A nanobody against a phage tail protein

The starting design is a 120-residue nanobody that sits across a helix of its target, a phage tail protein, and the adjacent N-terminal strands, using all three CDRs and part of its framework.

Target sequence: MIEINGTQHEQFVWVDEFNYQAIAEQSERALNGAPHIEKTAIHVGRPITLQSQLESATIYKALFAHATSTLTDFTITIRGTVYQVMWDHSQQPVTGTPIAMYSDAEPEHFQDVTLKLKTV

Starting nanobody: EVQLVESGGGLVQPGGSLTLSCAASGFTISKALMAWYRQAPGKKRELVAGIYGETFSFYDDSVKGRFTISRDNAKNSVYLQMNSLRAEDTAVYYCAREGPSEGYGGLAVWGQGTLVTVSS

This is the structural model for those sequences.
């Protein structure tokens, strides 16, 4: 179970938890032509991608509306650990594929719902 | 046992105001997405408003600016303040908890509904 802004969600999984390295590397040339490599530990801005296979349209709309209106940080809790995060607006922070019975019907569910957050 | 009990419905003139209440038992509303839905005769049940996290609320465009959702965690209750009521707001109003198991065919928990009639 994951808490997002204090609301419990059962179906989201942290899909990139083990795909992150906290080191940035830059390369430049010194005046003598030798490469100068600078490595910096990244302590903020870690991506957190949460994914759910299926959510109700109401849950999707709530997350979409929260991401649209919230430009400041908030908390998520994953396995008892609290993270201070923001929605990652450099990407589409809330996406999903609508499931509707007819082309002119509003969807009742969204599949493959993906939340893009970053630590602060 | 999880229960939601709506109250406060009734007959009101156009332009009038009404406050709906939803008392929850068997769970704590502070960690759930709580929502109001309505169903007019011959129509699908539709989302009216929801409250997510501590302070975030969202509304259907047809009620935005006229309706306000709120909750009182100490009373474990959710409210819908309806102002500037119109004939098209006539419906049975339902309180719902969007359940943690909603996405995989789990059911939101619903109350029995309260009738709001807006008529001259």
């Amino acid at each position: 179970m994951i808490e997002i802004n204090g609301t419990q969600h059962e179906q989201f999984v942290w899909v990139d938890e083990f795909n992150y390295q906290a080191i940035a590397e830059q390369s430049e040339r010194a005046l003598n032509g030798a490469p100068h490599i600078e490595k910096t530990a990244i302590h903020v801005g870690r991506p957190i991608t949460l994914q759910s296979q299926l959510e109700s349209a109401t849950i999707y709309k709530a997350l979409f509306a929260h991401a649209t209106s919230t430009l400041t940080d908030f908390t998520i809790t994953i396995r008892g650990t609290v993270y201070q995060v923001m929605w990652d607006h450099s990407q589409q922070p809330v996406t999903g594929t609508p499931i509707a019975m007819y082309s002119d019907a509003e969807p009742e569910h969204f599949q493959d719902v993906t939340l893009k957050l970053k630590t602060v | 046992e999880v229960q939601l009990v709506e109250s406060g419905g009734g007959l009101v003139q156009p332009g009038g105001s009404l406050t709906l209440s939803c008392a929850a038992s068997g769970f704590t509303i502070s960690k759930a997405l709580m929502a109001w839905y309505r169903q007019a005769p011959g129509k699908k049940r539709e989302l009216v408003a929801g409250i997510y996290g501590e302070t975030f609320s969202f509304y259907d465009d047809s009620v935005k600016g006229r309706f306000t959702i709120s909750r009182d965690n100490a009373k474990n209750s959710v409210y819908l303040q309806m102002n500037s009521l119109r004939a098209e707001d006539t419906a049975v109003y339902y309180c719902a908890r969007e359940g943690p198991s909603e996405g995989y065919g789990g059911l939101a928990v619903w109350g029995q509904g309260t009738l709001v009639t807006v008529s001259s």

All structures and binding effects here are computed, not measured. Numbering runs sequentially along each chain, with no antibody scheme, and residues are the nanobody's unless labelled as the target's.

In CDR1, K31 forms a salt bridge with target E3 and pairs backbones with target Q8. In CDR2, Y52 lies between strands and helix, hydrogen-bonding to target H9 and the backbone of target I4, while the G53 backbone bonds to target T7. L33, Y37, L47, F56 and F58 cover the helix. In CDR3, E98 hydrogen-bonds to target S56, and Y104 to target Q53. Each step modifies the template, the best design so far.

1. L33I is predicted to be deleterious. Isoleucine keeps leucine's contact with target I59 and also reaches target T7, while Y104 trades its hydrogen bond to target Q53 for contact with target L54. The β-branched side chain may fit less comfortably, though the contacts give no clear cause.

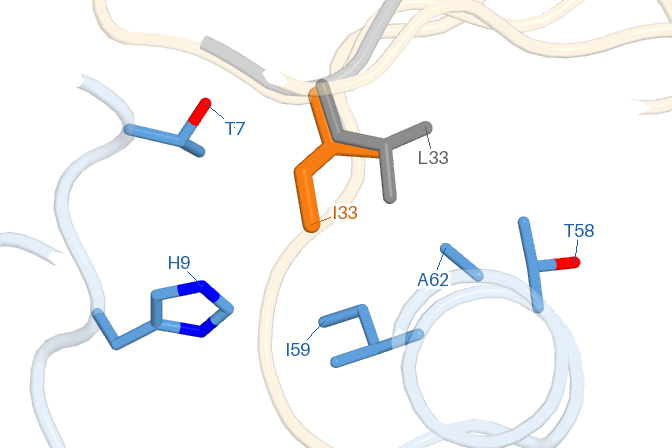
L33I near target T7 and I59, with the old side chain gray, the new one orange and target residues blue. Here and below, any dashes link polar atoms that lie close in one sampled model; only those that persist from model to model count as bonds in the text.

2. Y52W+G53T+F56T+P100Y comes out behind in the prediction. W52 fills much the same site as tyrosine, T56 still meets target A65 and H66, and Y100 touches target Q8 instead of target E10. Position 53 loses its backbone bond, K31 loses both polar links, and D60 approaches the like-charged target E106. A looser hold on the strands is a plausible cost.

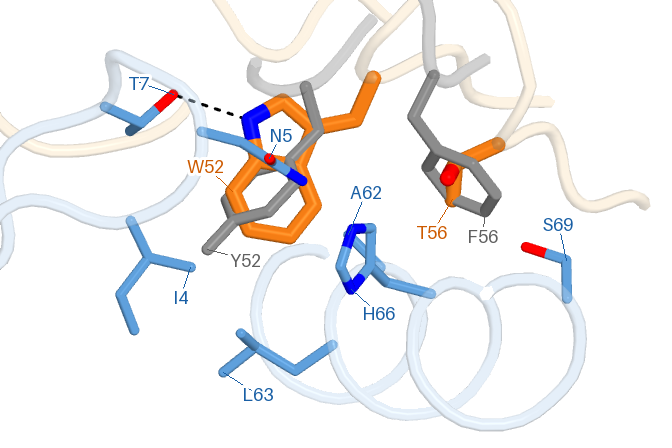
Y52W and F56T among target I4, N5, T7, A62, L63 and H66.

3. K31N+Y52L+G53N+E54H is far less likely to bind, by the model, which finds no reliable placement for it. The changes remove the charge that paired with target E3 and the hydrogen-bonding ring at 52, but their individual effects cannot be separated.

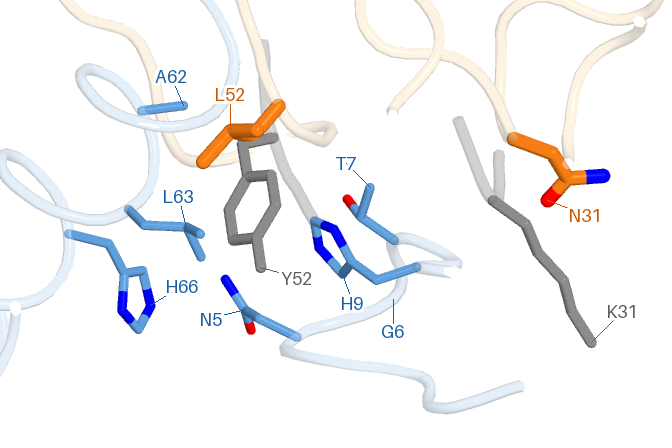
Y52L and K31N with target N5, T7, H9 and H66.

4. K31R+P100S+E102S+G103D is predicted to be neutral, so the starting design remains the template. Arginine preserves lysine's links to target E3 and Q8, and S100 still rests on target E10. The S102 backbone gains a bond to target Q11, D103 makes no lasting contact, and Y104 releases target Q11 and Q53. Gains and losses may cancel.

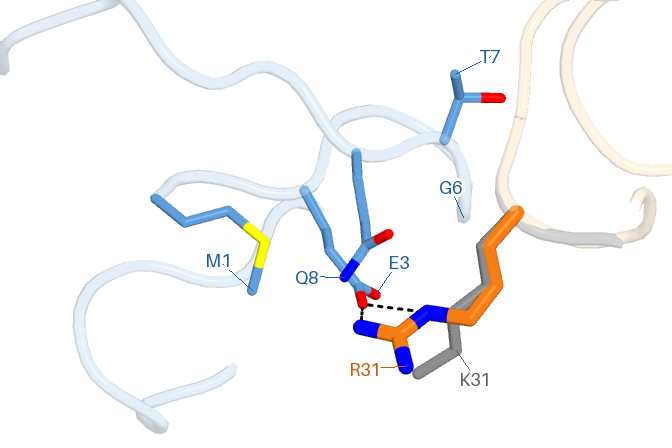
K31R beside target E3 and Q8.

5. With I29F+K31H+Y52D+P100S, predicted binding is much stronger, and this becomes the template. D52 gives up tyrosine's broad packing for a hydrogen bond to target N5. Nearby, E54 now settles against target N5 and G6, pairing backbones with the former. H31 replaces the salt bridge to target E3 with a hydrogen bond and keeps the backbone link to target Q8. F29 has no steady contact, S100 only grazes the target, and Y104 releases target Q11 and Q53. The smaller residue at 52 probably lets CDR2 close onto the target's N5–G6 turn, although this step isolates none of the changes.

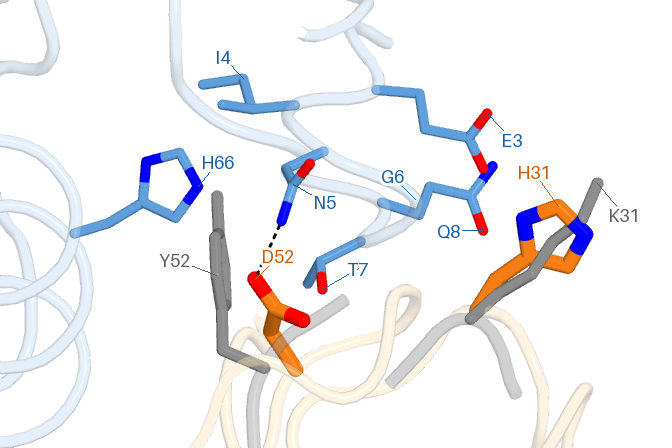
Y52D and K31H with target E3, N5, G6 and Q8.

6. D52Y+G53Y+F56S+Y104T falls far behind the new template in the prediction, with no dependable pose. It removes the aspartate that bonds to target N5, adds bulk at 53, and strips the rings that lay on target A65, H66 and L54. Any of these could contribute.

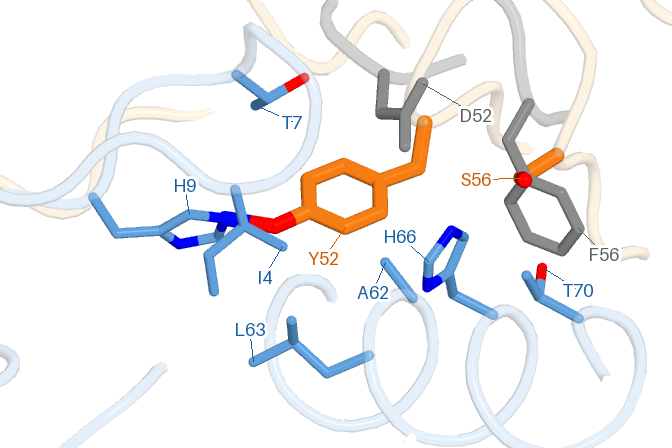
D52Y and F56S near target T7, H9, A62 and H66.

7. G53R alone is predicted to be strongly deleterious, and the model cannot settle on a complex. In the template, the glycine backbone hydrogen-bonds to target T7. So close an approach may leave no room for arginine, or may need a conformation that glycine adopts most easily.

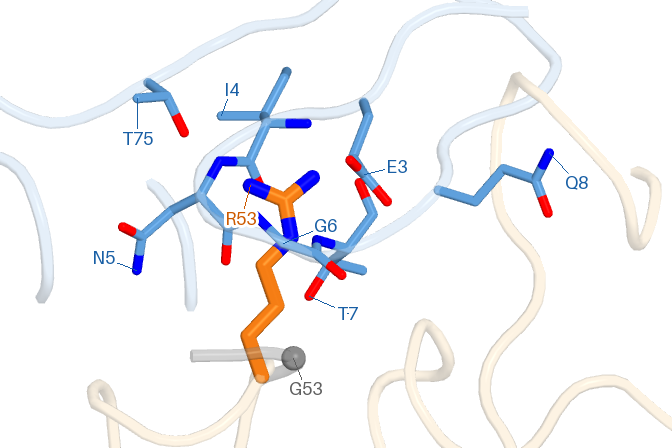
G53R, overlaid on the template's pose, with target N5, G6 and T7.

8. G105S leaves predicted binding about the same and is not kept. Glycine brushes target L54 and H109, and serine merely brushes target Q11, as befits a position at the rim.

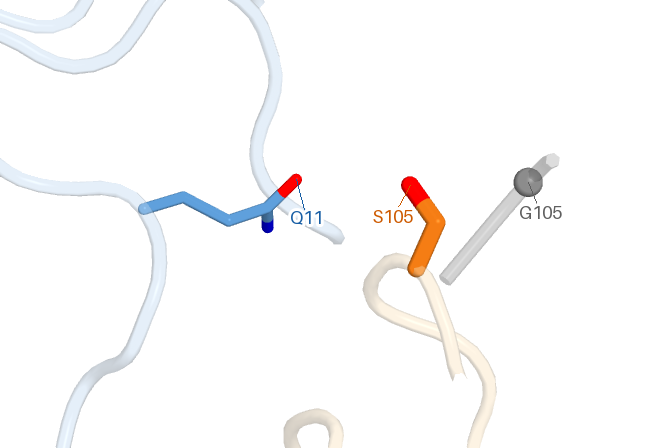
G105S near target Q11, with the template overlaid on the new pose.

9. G105Q is also predicted to be neutral. The longer amide only skims target H109 and finds no hydrogen-bond partner on the target, so glycine stays.

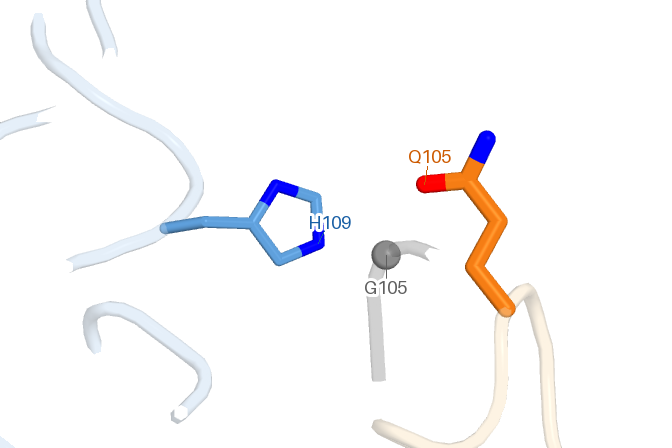
G105Q beside target H109.

10. D52Q+E98L+G99L+G105H is much less likely to bind, by the model, and has no trustworthy placement. Leucine cannot reproduce a glutamate hydrogen bond to target S56, glutamine lengthens the side chain facing target N5, and replacing two glycines may distort CDR3. Which matters most is unresolved.

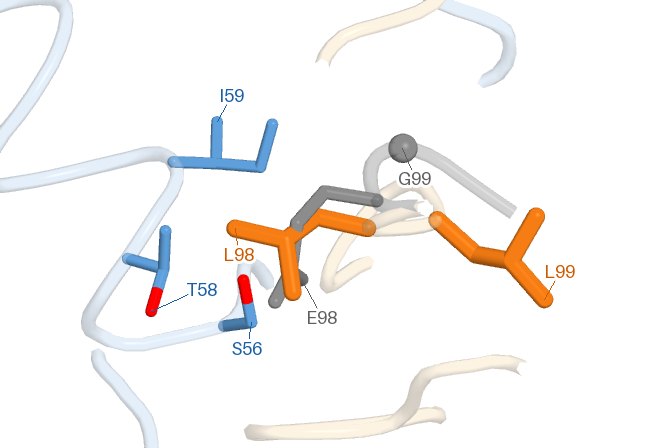
E98L and G99L, overlaid on the template's pose, with target S56, T58 and I59.

11. D52H makes predicted binding much weaker. Histidine behaves rather like the original tyrosine, lying against target I4 and T7 and bonding to target H9. H31 gains contact with target Q8, but E54 loses its hold on target N5 and G6. This single change shows that position 52 matters, and suggests that a ring there keeps CDR2 off the turn.

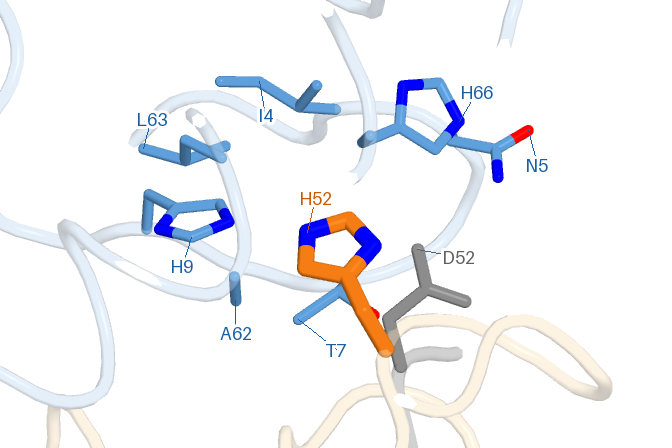
D52H among target I4, N5, T7 and H9.

12. H31R+T55G+Y104P+G105D comes out level in the prediction, and the template stands. Arginine restores a salt bridge to target E3 and keeps the backbone pairing with target Q8. Position 55 stays out of contact, while P104 and D105 only graze target H109. Neither a full charge at 31 nor a tyrosine at 104 appears decisive.

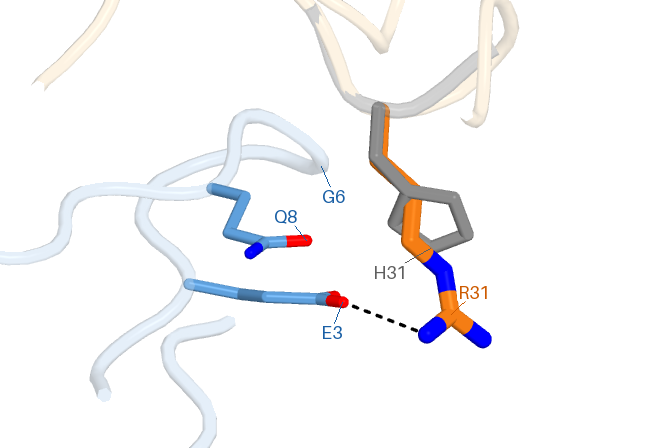
H31R with target E3, G6 and Q8.

13. E54N is predicted to be beneficial and joins the template. Asparagine retains the backbone pairing and packing with target N5 and adds a hydrogen bond to it, though contact with target G6 lapses. A short amide that can both donate and accept probably suits the target's asparagine better than a long carboxylate does.

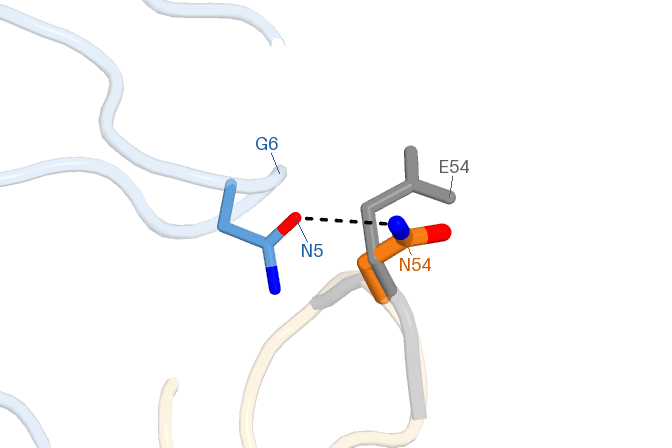
E54N beside target N5 and G6.

14. D52K+F58V+Y59E+E98F is predicted to be highly deleterious. The nanobody adopts a different pose, with K52 reaching target Q53 and D112, and F98 lying on target I99 and A100. V58 has left the helix, and E59 has no stable contact. The new interactions apparently cannot replace the old grip on turn and helix.

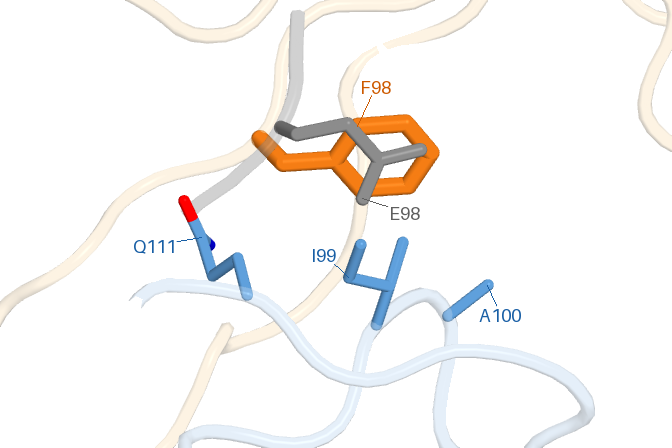
E98F near target I99, A100 and Q111, with the template overlaid on the new pose.

15. G105S, now on the template carrying N54, is again neutral in the prediction and is not retained. Glycine's faint contact with target H109 disappears at no evident cost.

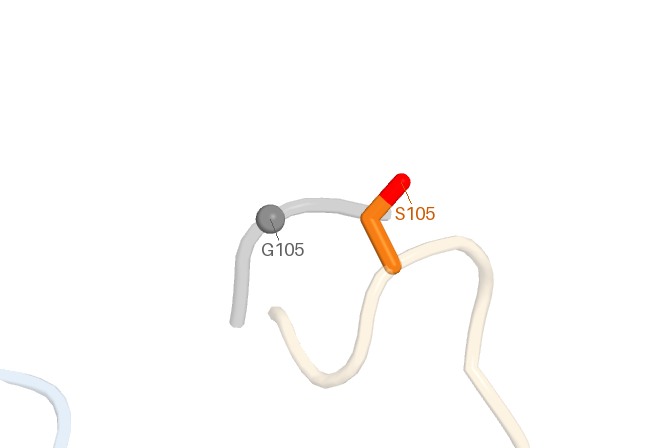
G105S, with the template overlaid on the new pose and no target residue near enough to draw.

16. D52W comes out far behind in the prediction. Tryptophan packs widely between strands and helix and bonds to target H9, yet N54 loses all its interactions with target N5. As with histidine, filling this site seems to cost the more valuable contact with the turn.

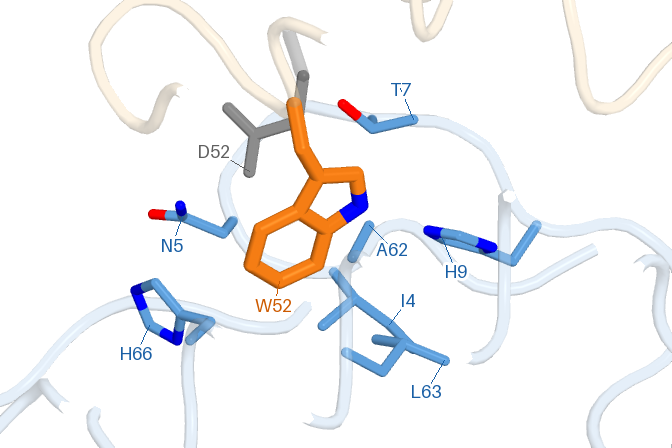
D52W among target I4, N5, T7, H9, A62, L63 and H66.

The best design is I29F+K31H+Y52D+E54N+P100S, from steps 5 and 13. Its predicted binding is far stronger than the starting design's, and its modelled interface is well defined.

Final nanobody: EVQLVESGGGLVQPGGSLTLSCAASGFTFSHALMAWYRQAPGKKRELVAGIDGNTFSFYDDSVKGRFTISRDNAKNSVYLQMNSLRAEDTAVYYCAREGSSEGYGGLAVWGQGTLVTVSS

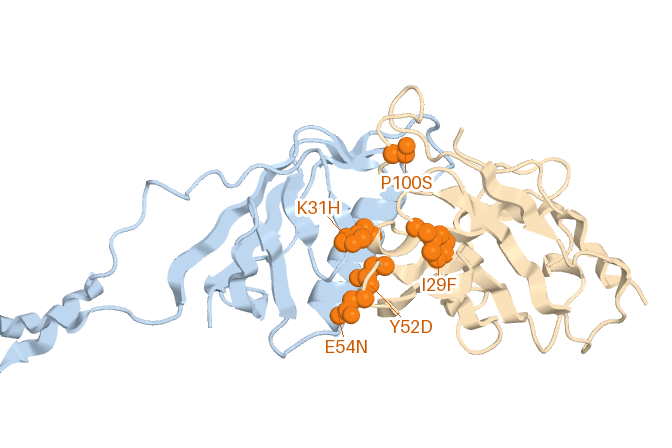
The final complex, with the target pale blue, the nanobody pale orange and side chains that differ from the start as orange spheres.

The predictions favor a compact, polar CDR2 against the target's N-terminal turn: aspartate at 52 and asparagine at 54 bonding to target N5, with glycine at 53 bonding to target T7. Position 31 suits a hydrogen-bond donor for target E3, such as histidine or arginine, with its backbone paired to target Q8.

On the helix, the favored design keeps hydrophobic L33, L47, F56 and F58, with Y37 bonding to target T58 and E98 to nearby target S56, though of these only L33 was varied alone. S101 rests on target E10, position 105 is tolerant, and the contributions of F29 and S100 remain unknown. The predictions argue against rings at 52, even when they add packing, against a large side chain at 53, and against isoleucine at 33.